Interviewer: The target is a TetR/AcrR family transcriptional regulator from Streptomycetaceae: MNSRLSRPEIKPVSGRGGRPVTKPQSATRPGRAGTAGPRPRRTHGGRDRRAQILEAAAGVFIRDGFVRGSVDAIAAEANVAKQTLYNHFGDRETLVIKVVESAMDPLAAQFGTVVKETIAAHDCADLRAQFVDFGRRWVRLMLCDDTAALRWRILADAPLEESLRVALRGVDQEASIRAIAEQLALLDRAGRLSVPDAEDAARQLRALLIGEAQLQSVLGQVALDEEAIAAVAERGIGIFMRAYGR

The starting design is a 94-residue minibinder: GKLKKEWKKLKKEFKKHFKKRVKDNPQFKEAFDLFIDVLDKSVDYLEKNPEVGEKYKERFMSLMENIVKVLIENPNITPRDILVAAAMILSQFL

In silico complex, binder last:
Amino acid sequence: MNSRLSRPEIKPVSGRGGRPVTKPQSATRPGRAGTAGPRPRRTHGGRDRRAQILEAAAGVFIRDGFVRGSVDAIAAEANVAKQTLYNHFGDRETLVIKVVESAMDPLAAQFGTVVKETIAAHDCADLRAQFVDFGRRWVRLMLCDDTAALRWRILADAPLEESLRVALRGVDQEASIRAIAEQLALLDRAGRLSVPDAEDAARQLRALLIGEAQLQSVLGQVALDEEAIAAVAERGIGIFMRAYGR
Amino acid sequence: GKLKKEWKKLKKEFKKHFKKRVKDNPQFKEAFDLFIDVLDKSVDYLEKNPEVGEKYKERFMSLMENIVKVLIENPNITPRDILVAAAMILSQFL
Repeated sequence: MNSRLSRPEIKPVSGRGGRPVTKPQSATRPGRAGTAGPRPRRTHGGRDRRAQILEAAAGVFIRDGFVRGSVDAIAAEANVAKQTLYNHFGDRETLVIKVVESAMDPLAAQFGTVVKETIAAHDCADLRAQFVDFGRRWVRLMLCDDTAALRWRILADAPLEESLRVALRGVDQEASIRAIAEQLALLDRAGRLSVPDAEDAARQLRALLIGEAQLQSVLGQVALDEEAIAAVAERGIGIFMRAYGR
Repeated sequence: GKLKKEWKKLKKEFKKHFKKRVKDNPQFKEAFDLFIDVLDKSVDYLEKNPEVGEKYKERFMSLMENIVKVLIENPNITPRDILVAAAMILSQFL
């Protein structure tokens, strides 16, 4: 069931590129291009050529998808010769791996911080408020940061592009469920929640928060403001706590 | 479209079936309202988004029909069961 959503048809298509994609790429999705990615708001000190190429690659892959995005387009956008790109990365497959790492590695550390600062505080007086704060911060992390568009493109194109599947094998895609389940199990032992199956409850919590946020944001195509994020978290946590609370 | 028409039909039957329990049990009403709202939003999104293919809409319609049927046919449905059903629908968007 769950596996259906991320693969095939919801291409915001973006990845439809995968499929579709006779569409000349998101050539028609300029809105994403206008947001970010490799935009120079971040020009800082080092004009590190490697970083410049990675930023250009992210922009090209958001715009064109991983199936169609080319080394030629990336070199042009980075304003480097194609040989320079190959000198830094070796080949396209290695560049794809580094792009995936740049999108995914910071996410795990940031999520760990959110858990530690919210639902890992088991002796708090107001557990519901801690879970609402968790939900707000998790939704914000997943849908609203600068790399969210790139992460959604990676996930949408992975079924269609072997280099992405190889790159994703180095990513622990279930780490968030295990981290949440661990805290739910501790809260159950402490008598603060009643959770017979912590992993199932963690998956339900993910659906109530991230599934709902993705539905409202059209899978990352429409930004959610803080009021919308708060509403998703308040509703999802309210229902979760009624189902599992003591 | 076809998905919206099917949901309208199922929603009417679902509401009729659970009318008394919704009236009599506030926790059940809360979960029931979540389920209705989740499906209303899901169907609206899928019908209005030009990127969504017809094959995906057909699979979603089958899932929706099966979930609604299971909820109606089980006489011991609890509020937690309704929450789980809503979570199953929302998981389609993960």

Where do they meet?

Designer: Binder helices 2 and 4 cover a helical target surface where L208, L215 and I239 lie among the charged E212, R235 and R242. All structures and outcomes here are computed, not measured. Each trial makes swaps in the parent, the best binder so far.

Interviewer: Binder R80 hydrogen-bonds to the target's A243 backbone and touches Y244, while the terminal L94 rests on target R206, I210 and G211. Any binding benefit from R80A with L94A?

Designer: None. The pair is a predicted liability, with no reliable pose. Alanine probably leaves both patches uncovered, though neither swap is isolated.

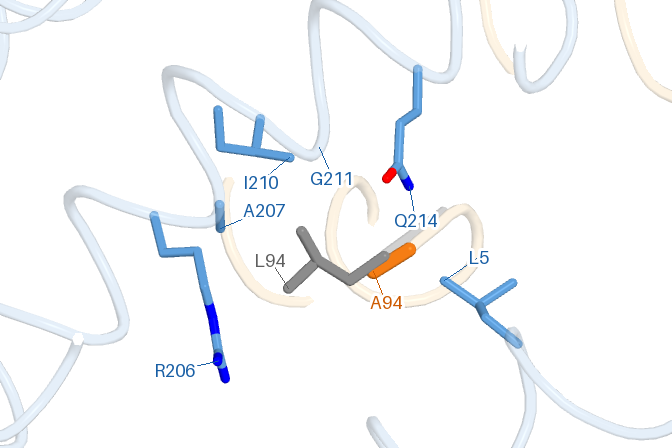
L94A overlaid on the parent's pose near target L5, R206, I210 and G211, with the old side chain gray, the new orange and target residues blue. Throughout, dashed lines are the polar contacts of just the one model drawn; only those that persist from model to model count as bonds in the text.

Interviewer: S91, on binder helix 4, grazes target A207. If we introduce S91K, should we expect improvement?

Designer: No, expect a decline. The binder's placement becomes uncertain, perhaps because a long, charged lysine fits poorly there.

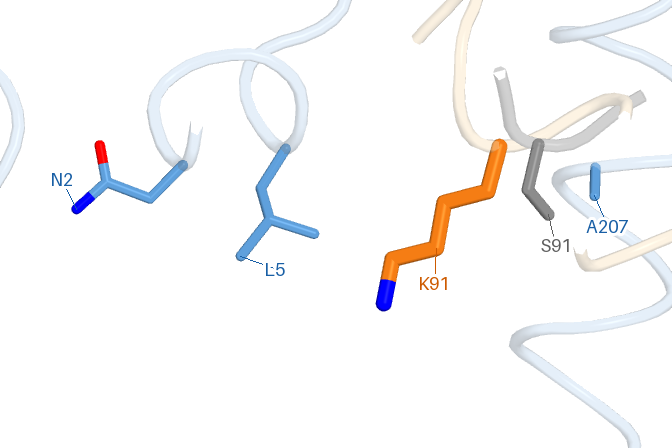
S91K beside target N2, L5 and A207.

Interviewer: Y56, on binder helix 3, touches target L5, E9 and I10; binder L90 covers target A207, L208, G211 and E212. Is the Y56M, L90M variant stronger than the parent?

Designer: No, it's predicted weaker, without a settled pose. Flexible methionine may fill either site less well.

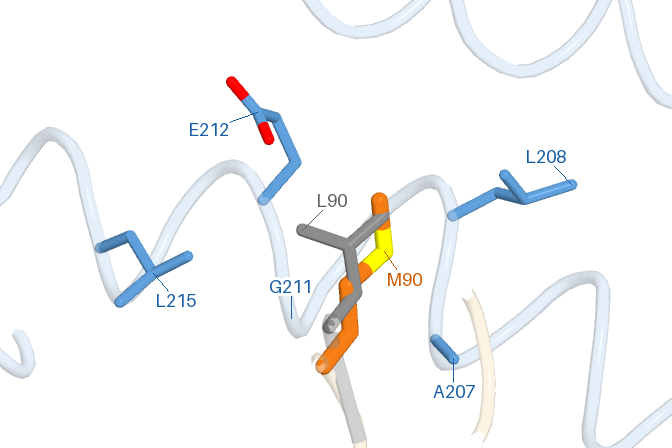
L90M among target A207, L208, G211, E212 and L215.

Interviewer: Imagine changing only those leucines around target G211, with L90Q and L94F. How would affinity compare?

Designer: Lower predicted affinity, and no dependable contacts to inspect. Polarity at 90 or bulk at 94 could be responsible.

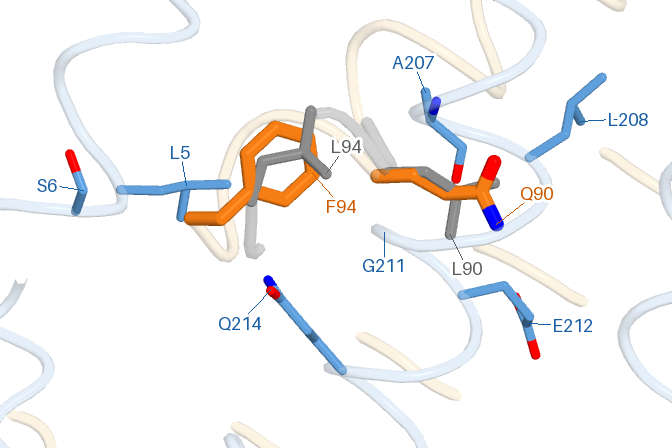
L94F and L90Q overlaid on the parent's pose near target A207, L208, G211 and E212.

Interviewer: Binder V22 and A86 lack steady target contacts, S42 brushes target L215, and binder R80 holds the target's A243 backbone. How would you classify V22I, S42F, R80T and A86P together?

Designer: Affinity-reducing in the prediction, with the pose unresolved. Proline may disrupt helix 4 and threonine lacks arginine's reach, but the causes can't be separated.

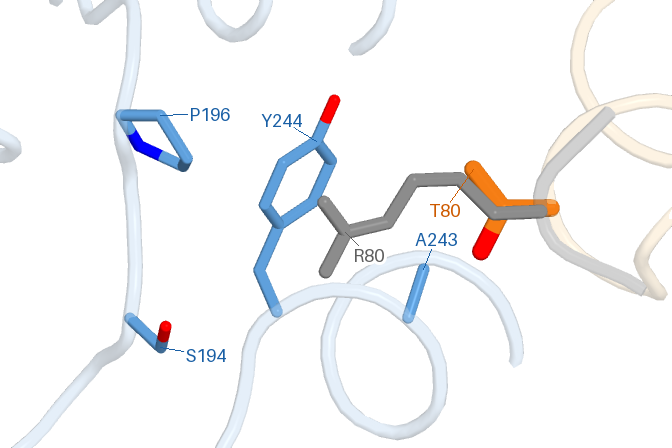
R80T overlaid on the parent's pose near target S194, P196, A243 and Y244.

Interviewer: L34, on binder helix 2, lies against target R235 and I239. Does L34F strengthen or weaken the complex?

Designer: It strengthens the modelled complex and joins the parent. The ring keeps those neighbours and reaches target L208, probably filling the hydrophobic patch better, although binder F93 loses its backbone hydrogen bond to target Q214.

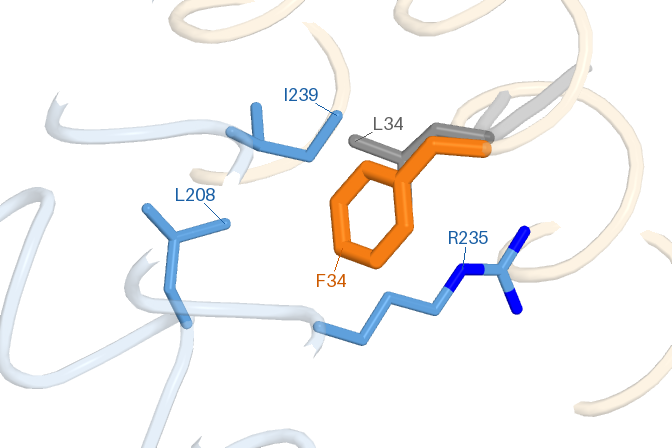
L34F beside target L208, R235 and I239.

Interviewer: Binder R80 now bonds to the target backbone at S194 and A243, and binder F93 touches target L215 and L219. Any benefit from R80I with F93V?

Designer: None. It's a large predicted liability, with no convincing pose. Isoleucine's side chain can't donate hydrogen bonds, and valine probably covers less of the leucine patch.

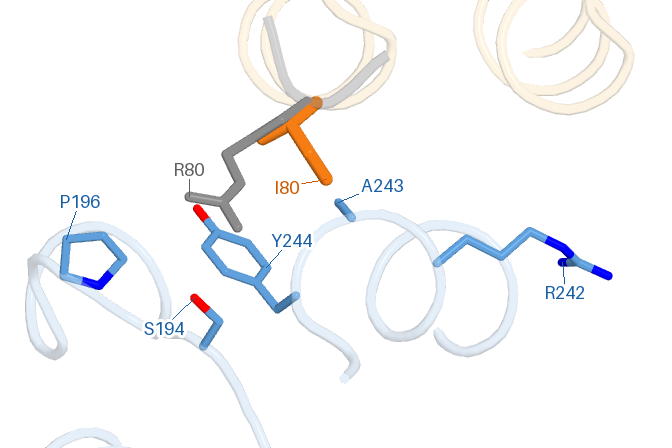
R80I overlaid on the parent's pose near target S194, A243 and Y244.

Interviewer: Binder R59 skims target S3. If we introduce R59A plus R80K, keeping the charge beside target S194 and A243, should we expect improvement?

Designer: No, expect a decline. The pose shifts, A59 grazes target L5, and binder K80 touches target Y244 without the backbone bonds. That suggests arginine's hydrogen-bonding geometry matters beyond its charge, though R59A may contribute.

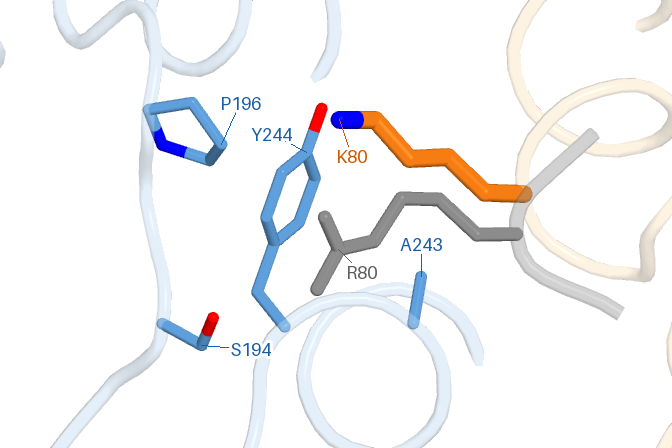
R80K beside target S194, P196, A243 and Y244.

Interviewer: Binder L94 still meets target R206, I210 and G211, and its backbone bonds to target R4. Is L94F alone stronger than the parent?

Designer: No, it's predicted far weaker, with no trustworthy placement. The rigid ring may fit poorly where leucine sits.

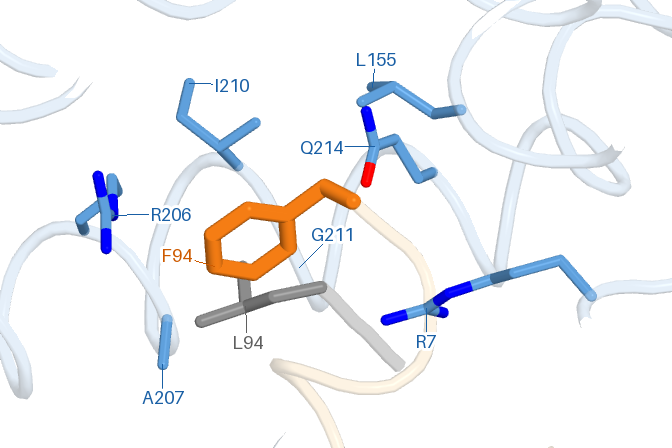
L94F near target R206, A207, I210 and G211.

Interviewer: On binder helix 2, V38 lightly touches target E212 and L215, and Y45 covers target L215, V218 and L219. Imagine only V38Q and Y45L. How would affinity compare?

Designer: Higher predicted affinity, so both carry forward. In a shifted pose, Q38 hydrogen-bonds to target E212, L45 keeps tyrosine's partners, and binder F93 regains its bond to target Q214. Some packing by binder D37 and L90 is lost. Both new residues plausibly suit their neighbours, but neither earns sole credit.

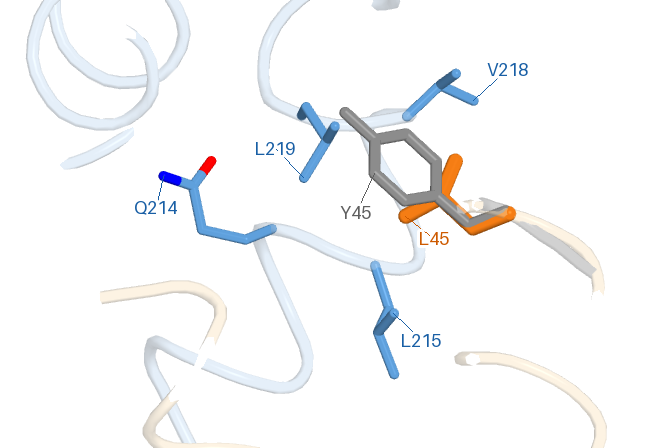
Y45L near target L215, V218 and L219, with the old binder overlaid on the new pose.

Interviewer: Binder P79 has no steady target contact, and Q92 just reaches target W152 and L155. Classify P79L with Q92Y.

Designer: Affinity-enhancing, as modelled, and both enter the parent. The binder shifts, with L79 against target R242 and A243 and Y92 lacking a steady partner. Added packing at 79 is a plausible explanation, though it isn't tested alone.

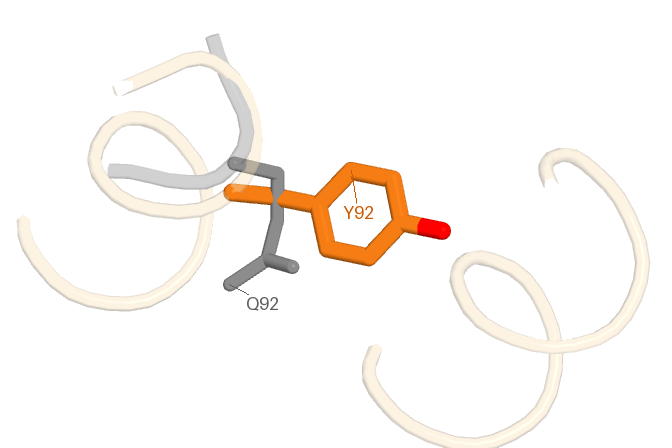
Q92Y, with no target residue close enough to draw.

Interviewer: Binder K41 forms a salt bridge with target E212 but sits near the target's positive R235. Does K41M strengthen or weaken the complex?

Designer: It's predicted to weaken it. Methionine touches target L215 and Q216, but the salt bridge seems worth more than that packing and the relief from repulsion.

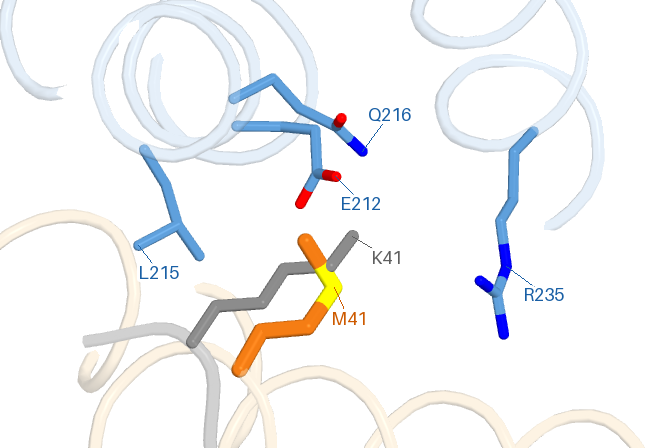
K41M among target E212, L215, Q216 and R235.

Interviewer: Binder R59 now grazes target P159, and L90 covers target A207, L208, G211 and L215. Any benefit from R59K with L90Q?

Designer: No predicted benefit, no harm, so the parent stays. K59 has no steady partner, and Q90 keeps only target A207 and G211. The pose shifts, and gains such as binder F34 meeting target E212 may offset lost packing at binder 90, 93 and 94.

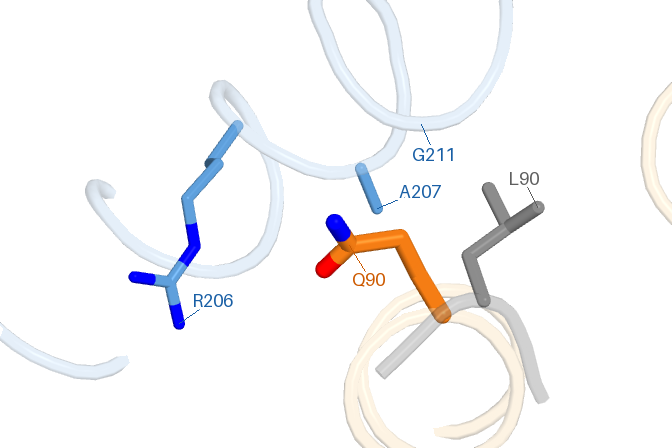
L90Q near target R206, A207 and G211, with the old binder overlaid on the new pose.

Interviewer: Binder Y56 now lacks steady contact, L83 sits on target L208 and I239, and binder R80 and L90 keep their sites. If we introduce Y56I, R80L, L83Q and L90S, should we expect improvement?

Designer: No, expect a steep decline. No clear pose emerges. Removing arginine's bonds while making two leucine positions polar probably strips too much from helix 4.

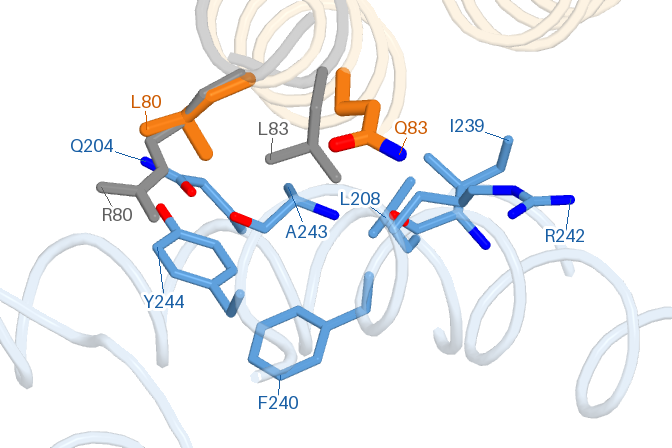
R80L and L83Q overlaid on the parent's pose near target L208, I239, A243 and Y244.

Interviewer: In this parent too, L94 touches target R206, I210 and G211. Is the L94F variant stronger here?

Designer: No, predicted weaker again. The ring keeps those contacts and adds target A207, so the contacts don't explain the loss.

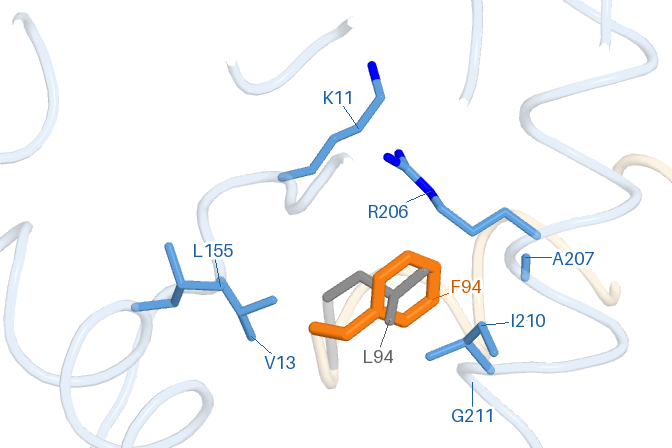
L94F beside target L155, R206, A207, I210 and G211.

Interviewer: Binder Q27 brushes target R242, R59 grazes target P159, L90 covers the patch around target L208, and binder Y92 has no steady partner. Imagine Q27D, R59K, L90Q and Y92V together. How would affinity compare?

Designer: Higher computed affinity, and all four carry forward. D27 forms a salt bridge with target R242, Q90 touches target A207 and G211, and binder K59 and V92 lack steady contacts. The pose shifts, with binder Q38 bonding to the target's A207 backbone. Since R59K with L90Q is neutral, Q27D or Y92V probably makes the difference, and the salt bridge is the clearer candidate.

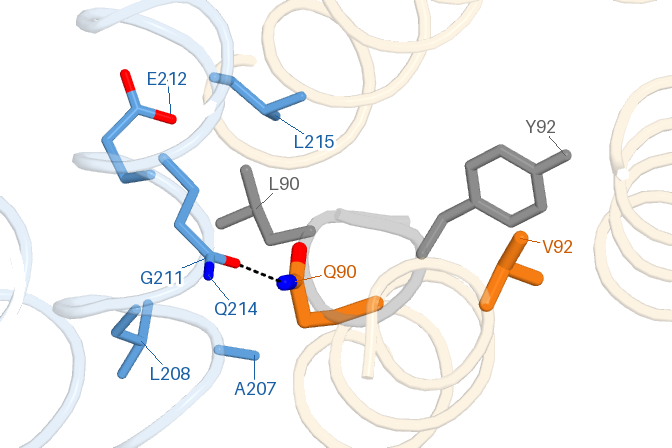
L90Q and Y92V with target A207, L208, G211 and L215.

Interviewer: Binder E30 pairs with target R242 and touches I239, while A87 sits against target R203 and Q204. Classify E30W with A87H.

Designer: Strongly affinity-reducing, by prediction. W30 lies on target G238, I239 and R242 without the salt bridge, and H87 keeps only target R203. The binder shifts, bringing its D37 near the like-charged target E212 and breaking Q38's bond to target A207. Lost charge pairing and added bulk may both matter.

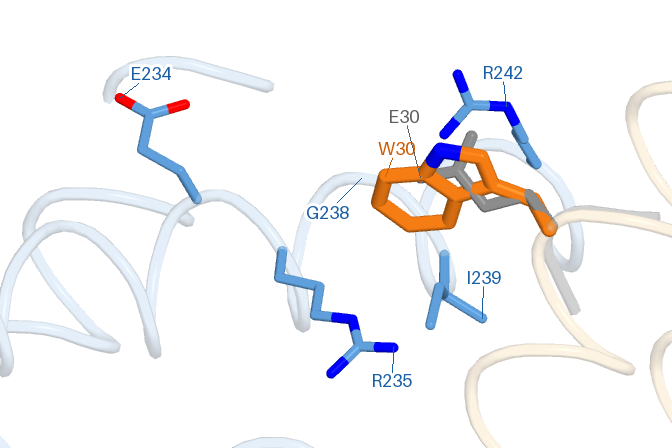
E30W beside target G238, I239 and R242.

Interviewer: Which design comes out best overall?

Designer: The one carrying Q27D, L34F, V38Q, Y45L, R59K, P79L, L90Q and Q92V, predicted to be far better than the start, with a confidently modelled interface: GKLKKEWKKLKKEFKKHFKKRVKDNPDFKEAFDFFIDQLDKSVDLLEKNPEVGEKYKEKFMSLMENIVKVLIENPNITLRDILVAAAMIQSVFL

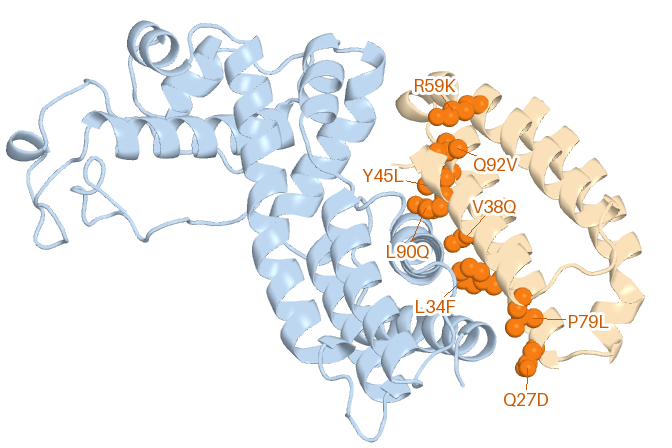
The final complex, with the target pale blue, the binder pale orange and side chains that differ from the start as orange spheres.

Interviewer: What does this target want from a binder?

Designer: The predictions favor hydrophobic packing bordered by complementary charges. Binder F34 and L83 cover target L208 and I239, L45 covers target L215, V218 and L219, and L79 meets target R242 and A243. Around them, they favor acids at binder 27, 30 and 37 for target R242 and R235, lysine at 41 for target E212, and glutamine at 38 and arginine at 80 for hydrogen bonds to the target backbone. Binder 90 can tolerate glutamine.

Single swaps argue against methionine at binder 41, lysine at 91 and phenylalanine at 94, although 94 isn't among the final design's main contacts. Grouped swaps suggest, less certainly, avoiding replacements for R80, polarity at 83, proline at 86 and bulk at 30 or 87.